# Design review: a minibinder against an MmoB/DmpM family protein

The target was an MmoB/DmpM family protein from Nevskiaceae.

Target sequence: MSDVTSAIWKESHKVTAKLINGADAEAIAAVMSAAHPDLVVKDFGSYLALERERELIFRLADIAEELGHKFEVPDFLTVLASYTGQVDVQDDTVSITEFAA

Starting binder sequence: SDYLTLFFEKDKEKDTYVLEIDFNGKEAEIESKSIDELKEKLLEVIKQNPEAEKFLKKFGLDEAFFEKLDDSTFGEGFIIDVQSED

Here is the predicted structure of the unmutated complex.
């Protein structure tokens, strides 16, 4: 085991959602940015990455209001290309939370 | 279950290539202005975590794969996400 090895790899409390970029992803990012000043949004062209410490909570009714049409769990899961964390799906929310230590 | 995510990006402010790795909640980030240097750092970082290295090789993400990375890999944003059940 090397001291350099320990310094490079670190525990992370960051939760990430990578969304397929488009109108849905832009609306999700707008809603989430307005609700969470600490949210980091990164645009990589094909994907929009949302990053936050410990949790991302997506309230689908708020996203539907931003889009101007229905936006339900299956629609959200279609846009969600990748994530880091534990996903919990309820009727009107999708939550991504950090893994338990 | 185990998971590993690779995220390839460009930092537009620094004009650098960035590669983020997450293996089971342990994170490493590699940054360089040169893809060749980034590849060298990546191989060193992977070797420092034998469990991550073994997992990567299981999915064909080995030295030969990383040798093929180029500017286009980072220019469009690129995600590799692999997961093992059980």

Nothing was measured in a laboratory: every structure and every effect described here was a computed prediction.

## E9K/E27R/A52H

The E9K/E27R/A52H variant had weaker predicted binding than the starting design, the first incumbent. It reversed the charge of two strand glutamates and enlarged an alanine in the binder's second helix. Neither design could be placed reliably on the target, so contacts could not explain the loss.

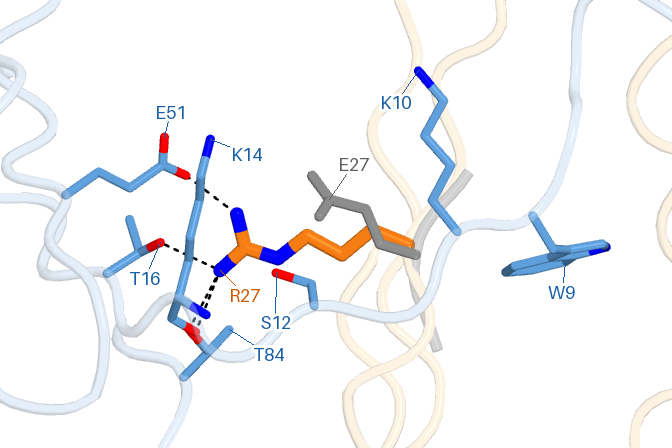
E27R is shown with the old side chain in gray, the new one in orange and target residues, including Lys10, Ser12 and Lys14, in blue. Here and below, any dashes link polar atoms that lie close in one sampled model; the discussion ignores those that don't recur across predictions.

## E9M/V45Y/Q48V

The predicted effect of E9M/V45Y/Q48V was negative. Nonpolar side chains replaced polar ones in the binder's first strand and first helix, and that helix also gained a bulky ring. The binding mode remained uncertain, and no single mutation could be blamed.

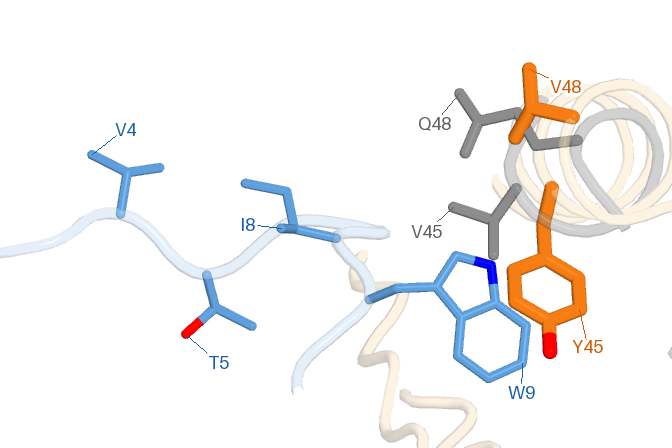
V45Y and Q48V are shown with target Val4, Thr5, Ile8 and Trp9.

## K26Q/A28R

K26Q/A28R weakened predicted binding. Together the mutations moved a positive charge two places along the binder's third strand, to a site that had held only a methyl group. There was no dependable complex from which to infer a cause.

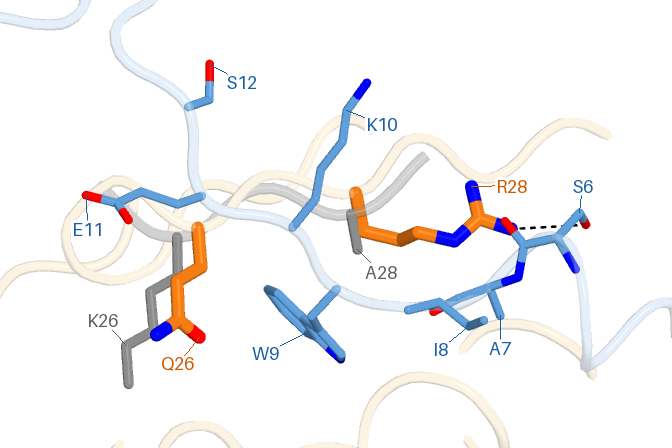
A28R and K26Q are shown with the target stretch from Ser6 to Ser12.

## E9Y/V45Y

With E9Y/V45Y, predicted binding was weaker, and the binder's placement stayed unresolved. Both variants carrying Tyr45 had fared poorly, but both had also changed binder position 9, so the effects could not be separated.

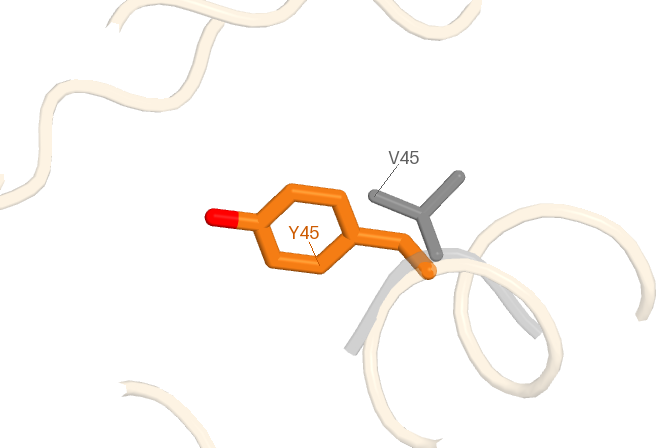
V45Y is shown with the old binder laid onto the new pose and no target residue near enough to draw.

## F7A/K26Y/G77I

F7A/K26Y/G77I left predicted binding about the same. The binder lost a ring on its first strand, gained one on its third and exchanged a flexible loop glycine for isoleucine. No trustworthy interface emerged, and the starting design remained the incumbent.

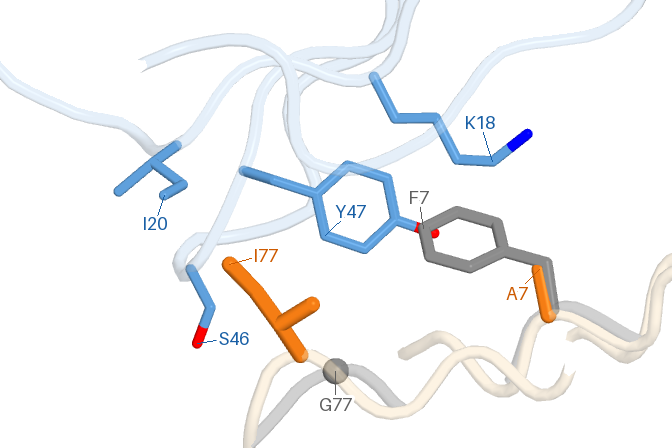
G77I and F7A are shown with target Lys18, Ile20, Ser46 and Tyr47, with the old binder laid onto the new pose.

## F7M

The predicted effect of F7M was neutral, and it was not kept. This variant did settle into a defined position, with Met7 of the binder's first strand resting against target Phe44. Methionine is a suitable partner for an aromatic ring, but the contact brought no clear advantage.

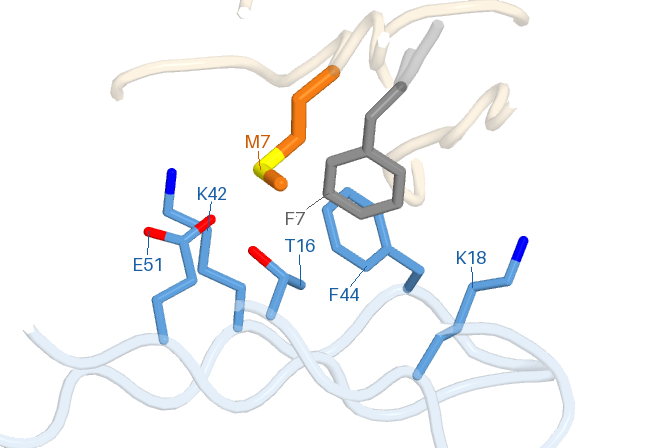
F7M is shown with target residues including Lys18, Lys42 and Phe44.

## E9I

E9I strengthened predicted binding, and this variant became the incumbent. No reliable contacts could be assigned to the binder's original Glu9, whereas Ile9 lay against target Phe44. A branched hydrocarbon probably suited that ring better than a carboxylate, and isoleucine also favors strand structure. Methionine and tyrosine might have offered similar contact, but their variants had carried other mutations that could have masked a benefit.

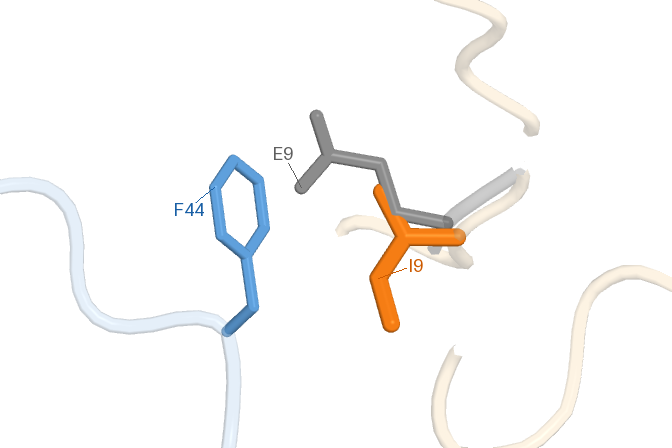
E9I is shown with target Phe44, with the old binder laid onto the new pose.

## E20L/V45E

Predicted binding fell with E20L/V45E, so the E9I design stood. In that incumbent, binder Glu20 formed a salt bridge with target Lys18, although it also lay near the like charge of target Glu51. Binder Val45, in the first helix, nestled against target Ile8 and Trp9 and made a backbone hydrogen bond to the latter. The variant could no longer be positioned with confidence. Losing the salt bridge, bringing a charge to a nonpolar patch, or both could have been responsible.

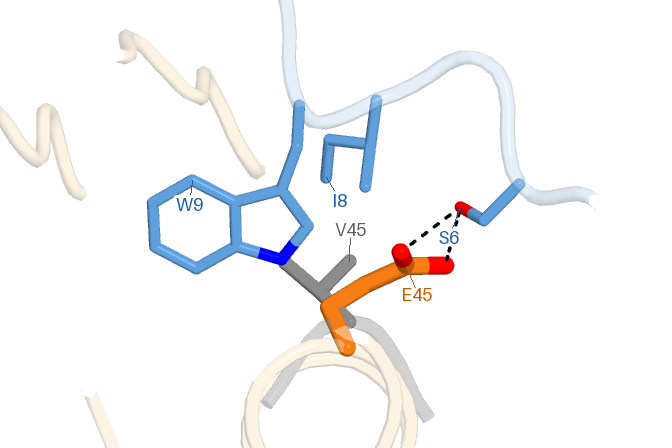
V45E is shown with target Ser6, Ile8 and Trp9.

## I9F/K26R

I9F/K26R made little difference to predicted binding and did not displace the incumbent. Binder Phe9 met target Phe44 as isoleucine had, while Arg26, like the lysine before it, only grazed target Trp9, Lys10 and Glu11. Elsewhere, binder loop residue Glu76 gained contact with target Gly45. Both mutations largely preserved the chemistry of their sites.

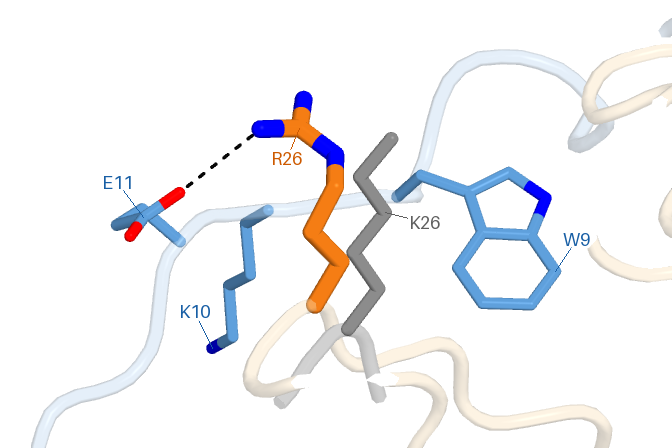
K26R is shown with target Trp9, Lys10 and Glu11.

## T5I

On its own, T5I left predicted binding essentially unchanged, and the incumbent stayed. Thr5, on the binder's first strand, had only brushed target Ser82, whereas Ile5 sat against target Thr84. Isoleucine can cover a threonine's methyl group, but any such gain was apparently too small to matter.

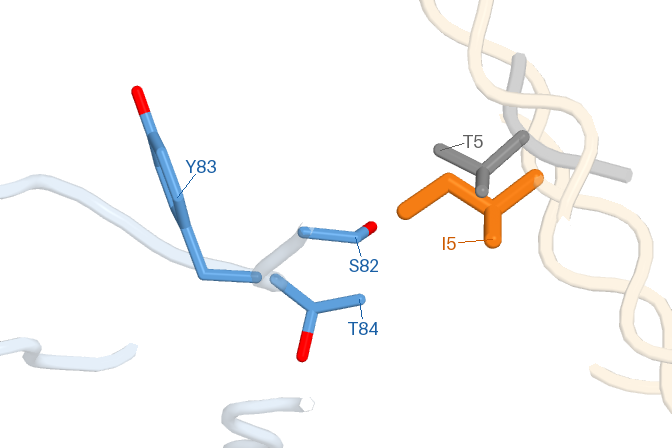
T5I is shown with target Ser82, Tyr83 and Thr84.

## T5I/I9F/K26R

Combined as T5I/I9F/K26R, these mutations had a positive predicted effect, and all were carried forward. Binder Arg26 now lay against target Trp9, which the lysine had scarcely reached, and an arginine's flat charged group is well suited to an indole ring. Binder Phe9 kept the contact with target Phe44, while Ile5 skimmed target Tyr83 and Thr84 as well as Ser82.

Elsewhere, binder Glu76 met target Gly45 and formed a hydrogen bond between its backbone and that of target Ser46. Binder Glu20 was also no longer close to target Glu51. Since neither T5I nor I9F/K26R had helped separately, small adjustments probably added up.

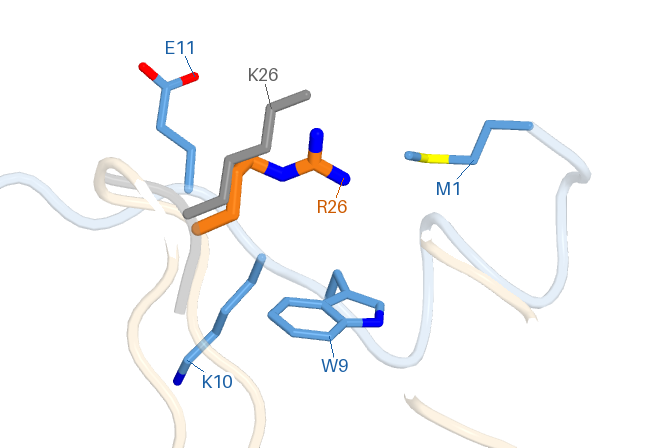
K26R is shown with target Met1, Trp9, Lys10 and Glu11.

## F7D/G77R/D81E

Predicted binding was far weaker with F7D/G77R/D81E. In the incumbent, binder Phe7 rested on target Lys18 and Phe44, Gly77 lightly touched target Phe44, Ser46 and Tyr47, and Asp81 hydrogen-bonded to target Ser82. The variant had no reliable binding mode. Aspartate was a plausible mismatch for the target's aromatic surface, and arginine may have crowded the loop, but neither was separated from the longer acid at binder position 81.

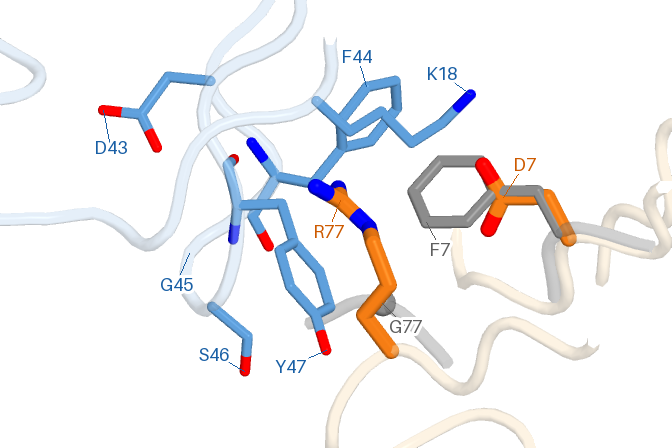
G77R and F7D are shown with target residues including Lys18, Phe44, Ser46 and Tyr47, with the variant laid onto the earlier design's pose.

## R26W/N49I

R26W/N49I had a strongly negative predicted effect. Binder Arg26 and loop residue Asn49 had both bordered target Trp9, and their replacements still did. Binder Trp26 also reached target Lys10 and Glu11, and binder Gln48 joined the group around Trp9. These contacts did not explain the loss, though they showed that more nonpolar bulk around the tryptophan was not automatically helpful.

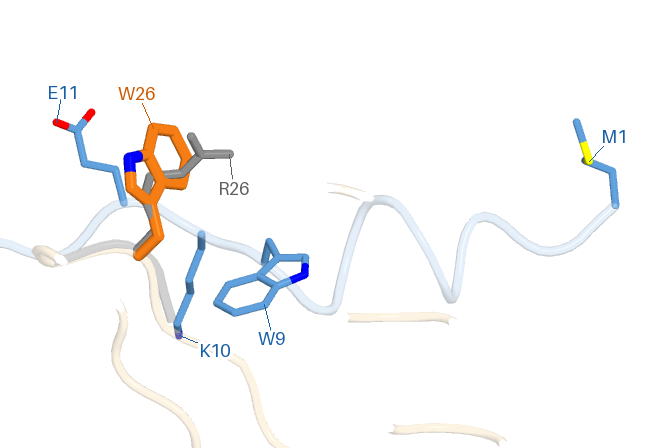
R26W is shown with target Met1, Trp9, Lys10 and Glu11.

## E27L/Q48R/E76D

Predicted binding held roughly steady with E27L/Q48R/E76D, which was not adopted. Binder Leu27 gave up the glutamate's hydrogen bond to target Ser12 but still touched that residue and kept the backbone pairing with target Lys10. Binder position 48 switched from target Thr5 to Ile8, and Asp76 preserved the contacts with target Gly45 and Ser46. Backbone hydrogen bonds depend little on side-chain identity, which may explain some of this tolerance.

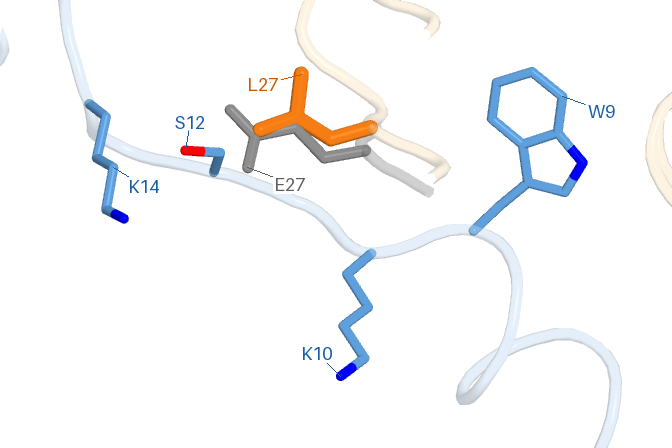
E27L is shown with target Trp9, Lys10, Ser12 and Lys14.

## D22L

D22L alone weakened predicted binding. Asp22, on the binder's second strand, had made marginal contact with target Thr84; the binder now shifted, leaving Leu22 just within reach of target Ser12 and Lys14. Binder Ile5 gained target Phe99, and binder Glu27 settled against target Lys10. However, binder Glu76 lost target Gly45 and the backbone bond to Ser46, while binder Ile79 left target Lys18. The shift seemingly cost more than it returned.

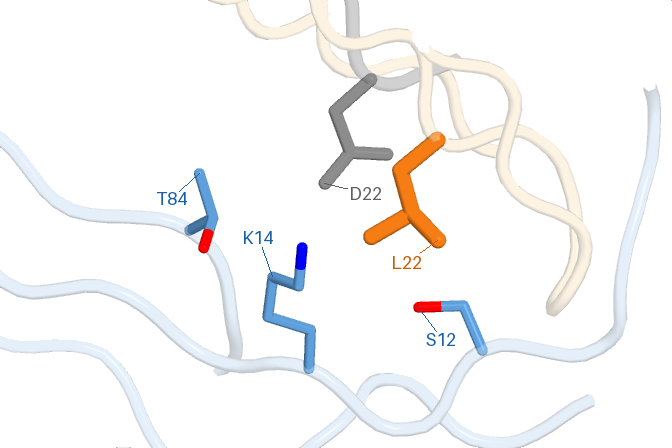
D22L is shown with target Ser12, Lys14 and Thr84.

## F7W/D22F/E76R

The predicted effect of F7W/D22F/E76R was negative. Binder Trp7 kept target Lys18 and Phe44, adding Ala49 and a hydrogen bond to Tyr47, and binder Phe22 leaned on target Lys14 instead of brushing Thr84. Binder Arg76, though, lost target Gly45 and Ser46 and only grazed Tyr47. Binder Glu20 again approached target Glu51, and binder Ile79 parted from target Ser82. The loosened loop and renewed repulsion may have outweighed the added aromatic contacts.

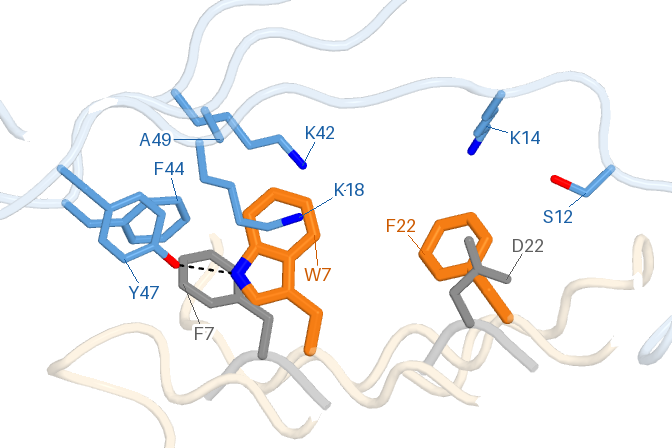
F7W and D22F are shown with target residues including Lys14, Lys18, Phe44, Tyr47 and Ala49.

## D22L/D81A

D22L/D81A made predicted binding far stronger, and the variant became the incumbent. The binder shifted, and position 22 exchanged its faint contact with target Thr84 for a close fit against Ser12. On the binder's fourth strand, Ala81 gave up the aspartate's hydrogen bond to target Ser82 and only skimmed Tyr83. Binder Tyr3 gained target Ala101, and binder Ile5 settled onto target Thr84 and Phe99. In exchange, binder Phe7, Phe23 and Glu76 lost their contacts with target Lys18, Trp9 and Gly45, respectively.

Because D22L alone had been unfavorable, D81A made the difference when Leu22 was present. Alanine itself touched little, so removing the acid probably allowed a better seating of the whole sheet. D81A was never tried alone, leaving open whether it needed Leu22.

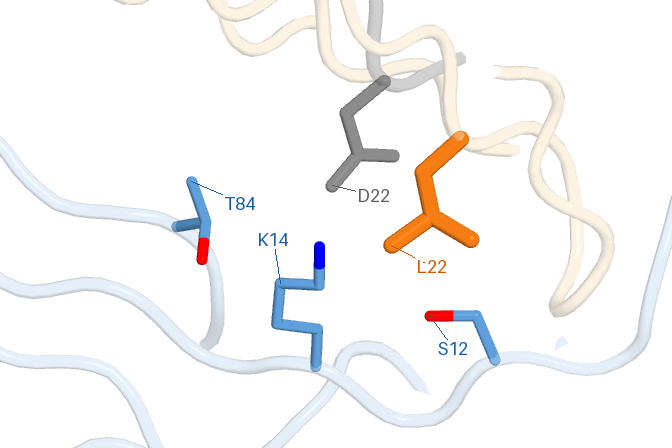
D22L is shown with target Ser12, Lys14 and Thr84.

## The resulting design

The D22L/D81A variant was the best overall. It differed from the start by T5I/E9F/D22L/K26R/D81A and had far stronger predicted binding, with a confidently modelled interface.

Final binder sequence: SDYLILFFFKDKEKDTYVLEILFNGREAEIESKSIDELKEKLLEVIKQNPEAEKFLKKFGLDEAFFEKLDDSTFGEGFIIAVQSED

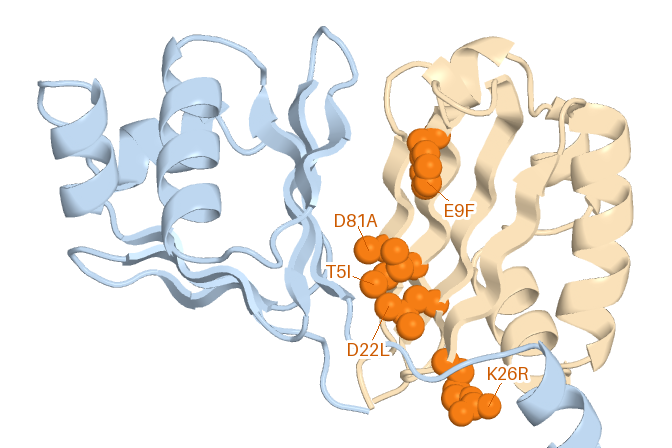
The whole final complex is shown with the target in pale blue, the binder in pale orange and side chains that differ from the start as orange spheres.

## What the predictions favored

The predictions favored a nonpolar face on the binder's first strand. Binder Phe7 and Phe9 covered target Phe44, while Tyr3 and Ile5 together engaged target Thr84, Phe99 and Ala101. The clearest evidence was at binder position 9, where isoleucine outperformed glutamate and phenylalanine also served. Position 7 tolerated methionine in the starting design.

Target Trp9 was the other hub, surrounded by binder Ile21, Arg26, Ala28, Val45, Asn49 and Ala52. The favored lining combined compact nonpolar residues with arginine and asparagine. Alongside it, the backbones of binder Gly25 and Glu27 paired with target Ser12 and Lys10. Binder Glu20 and Glu27 formed salt bridges with target Lys14, and the binder backbone at positions 76 and 77 hydrogen-bonded to target Lys18. Leucine at binder position 22 was favored only together with a small, uncharged alanine at 81.

The predictions argued against acids facing the aromatic patches at binder positions 7, 9 and 45, against larger side chains at 28, 45 and 52, and against R26W/N49I. Most of those warnings came from variants with several mutations, so individual blame remained uncertain. They also disfavored a bulky nonpolar residue at binder position 22 while Asp81 was still in place.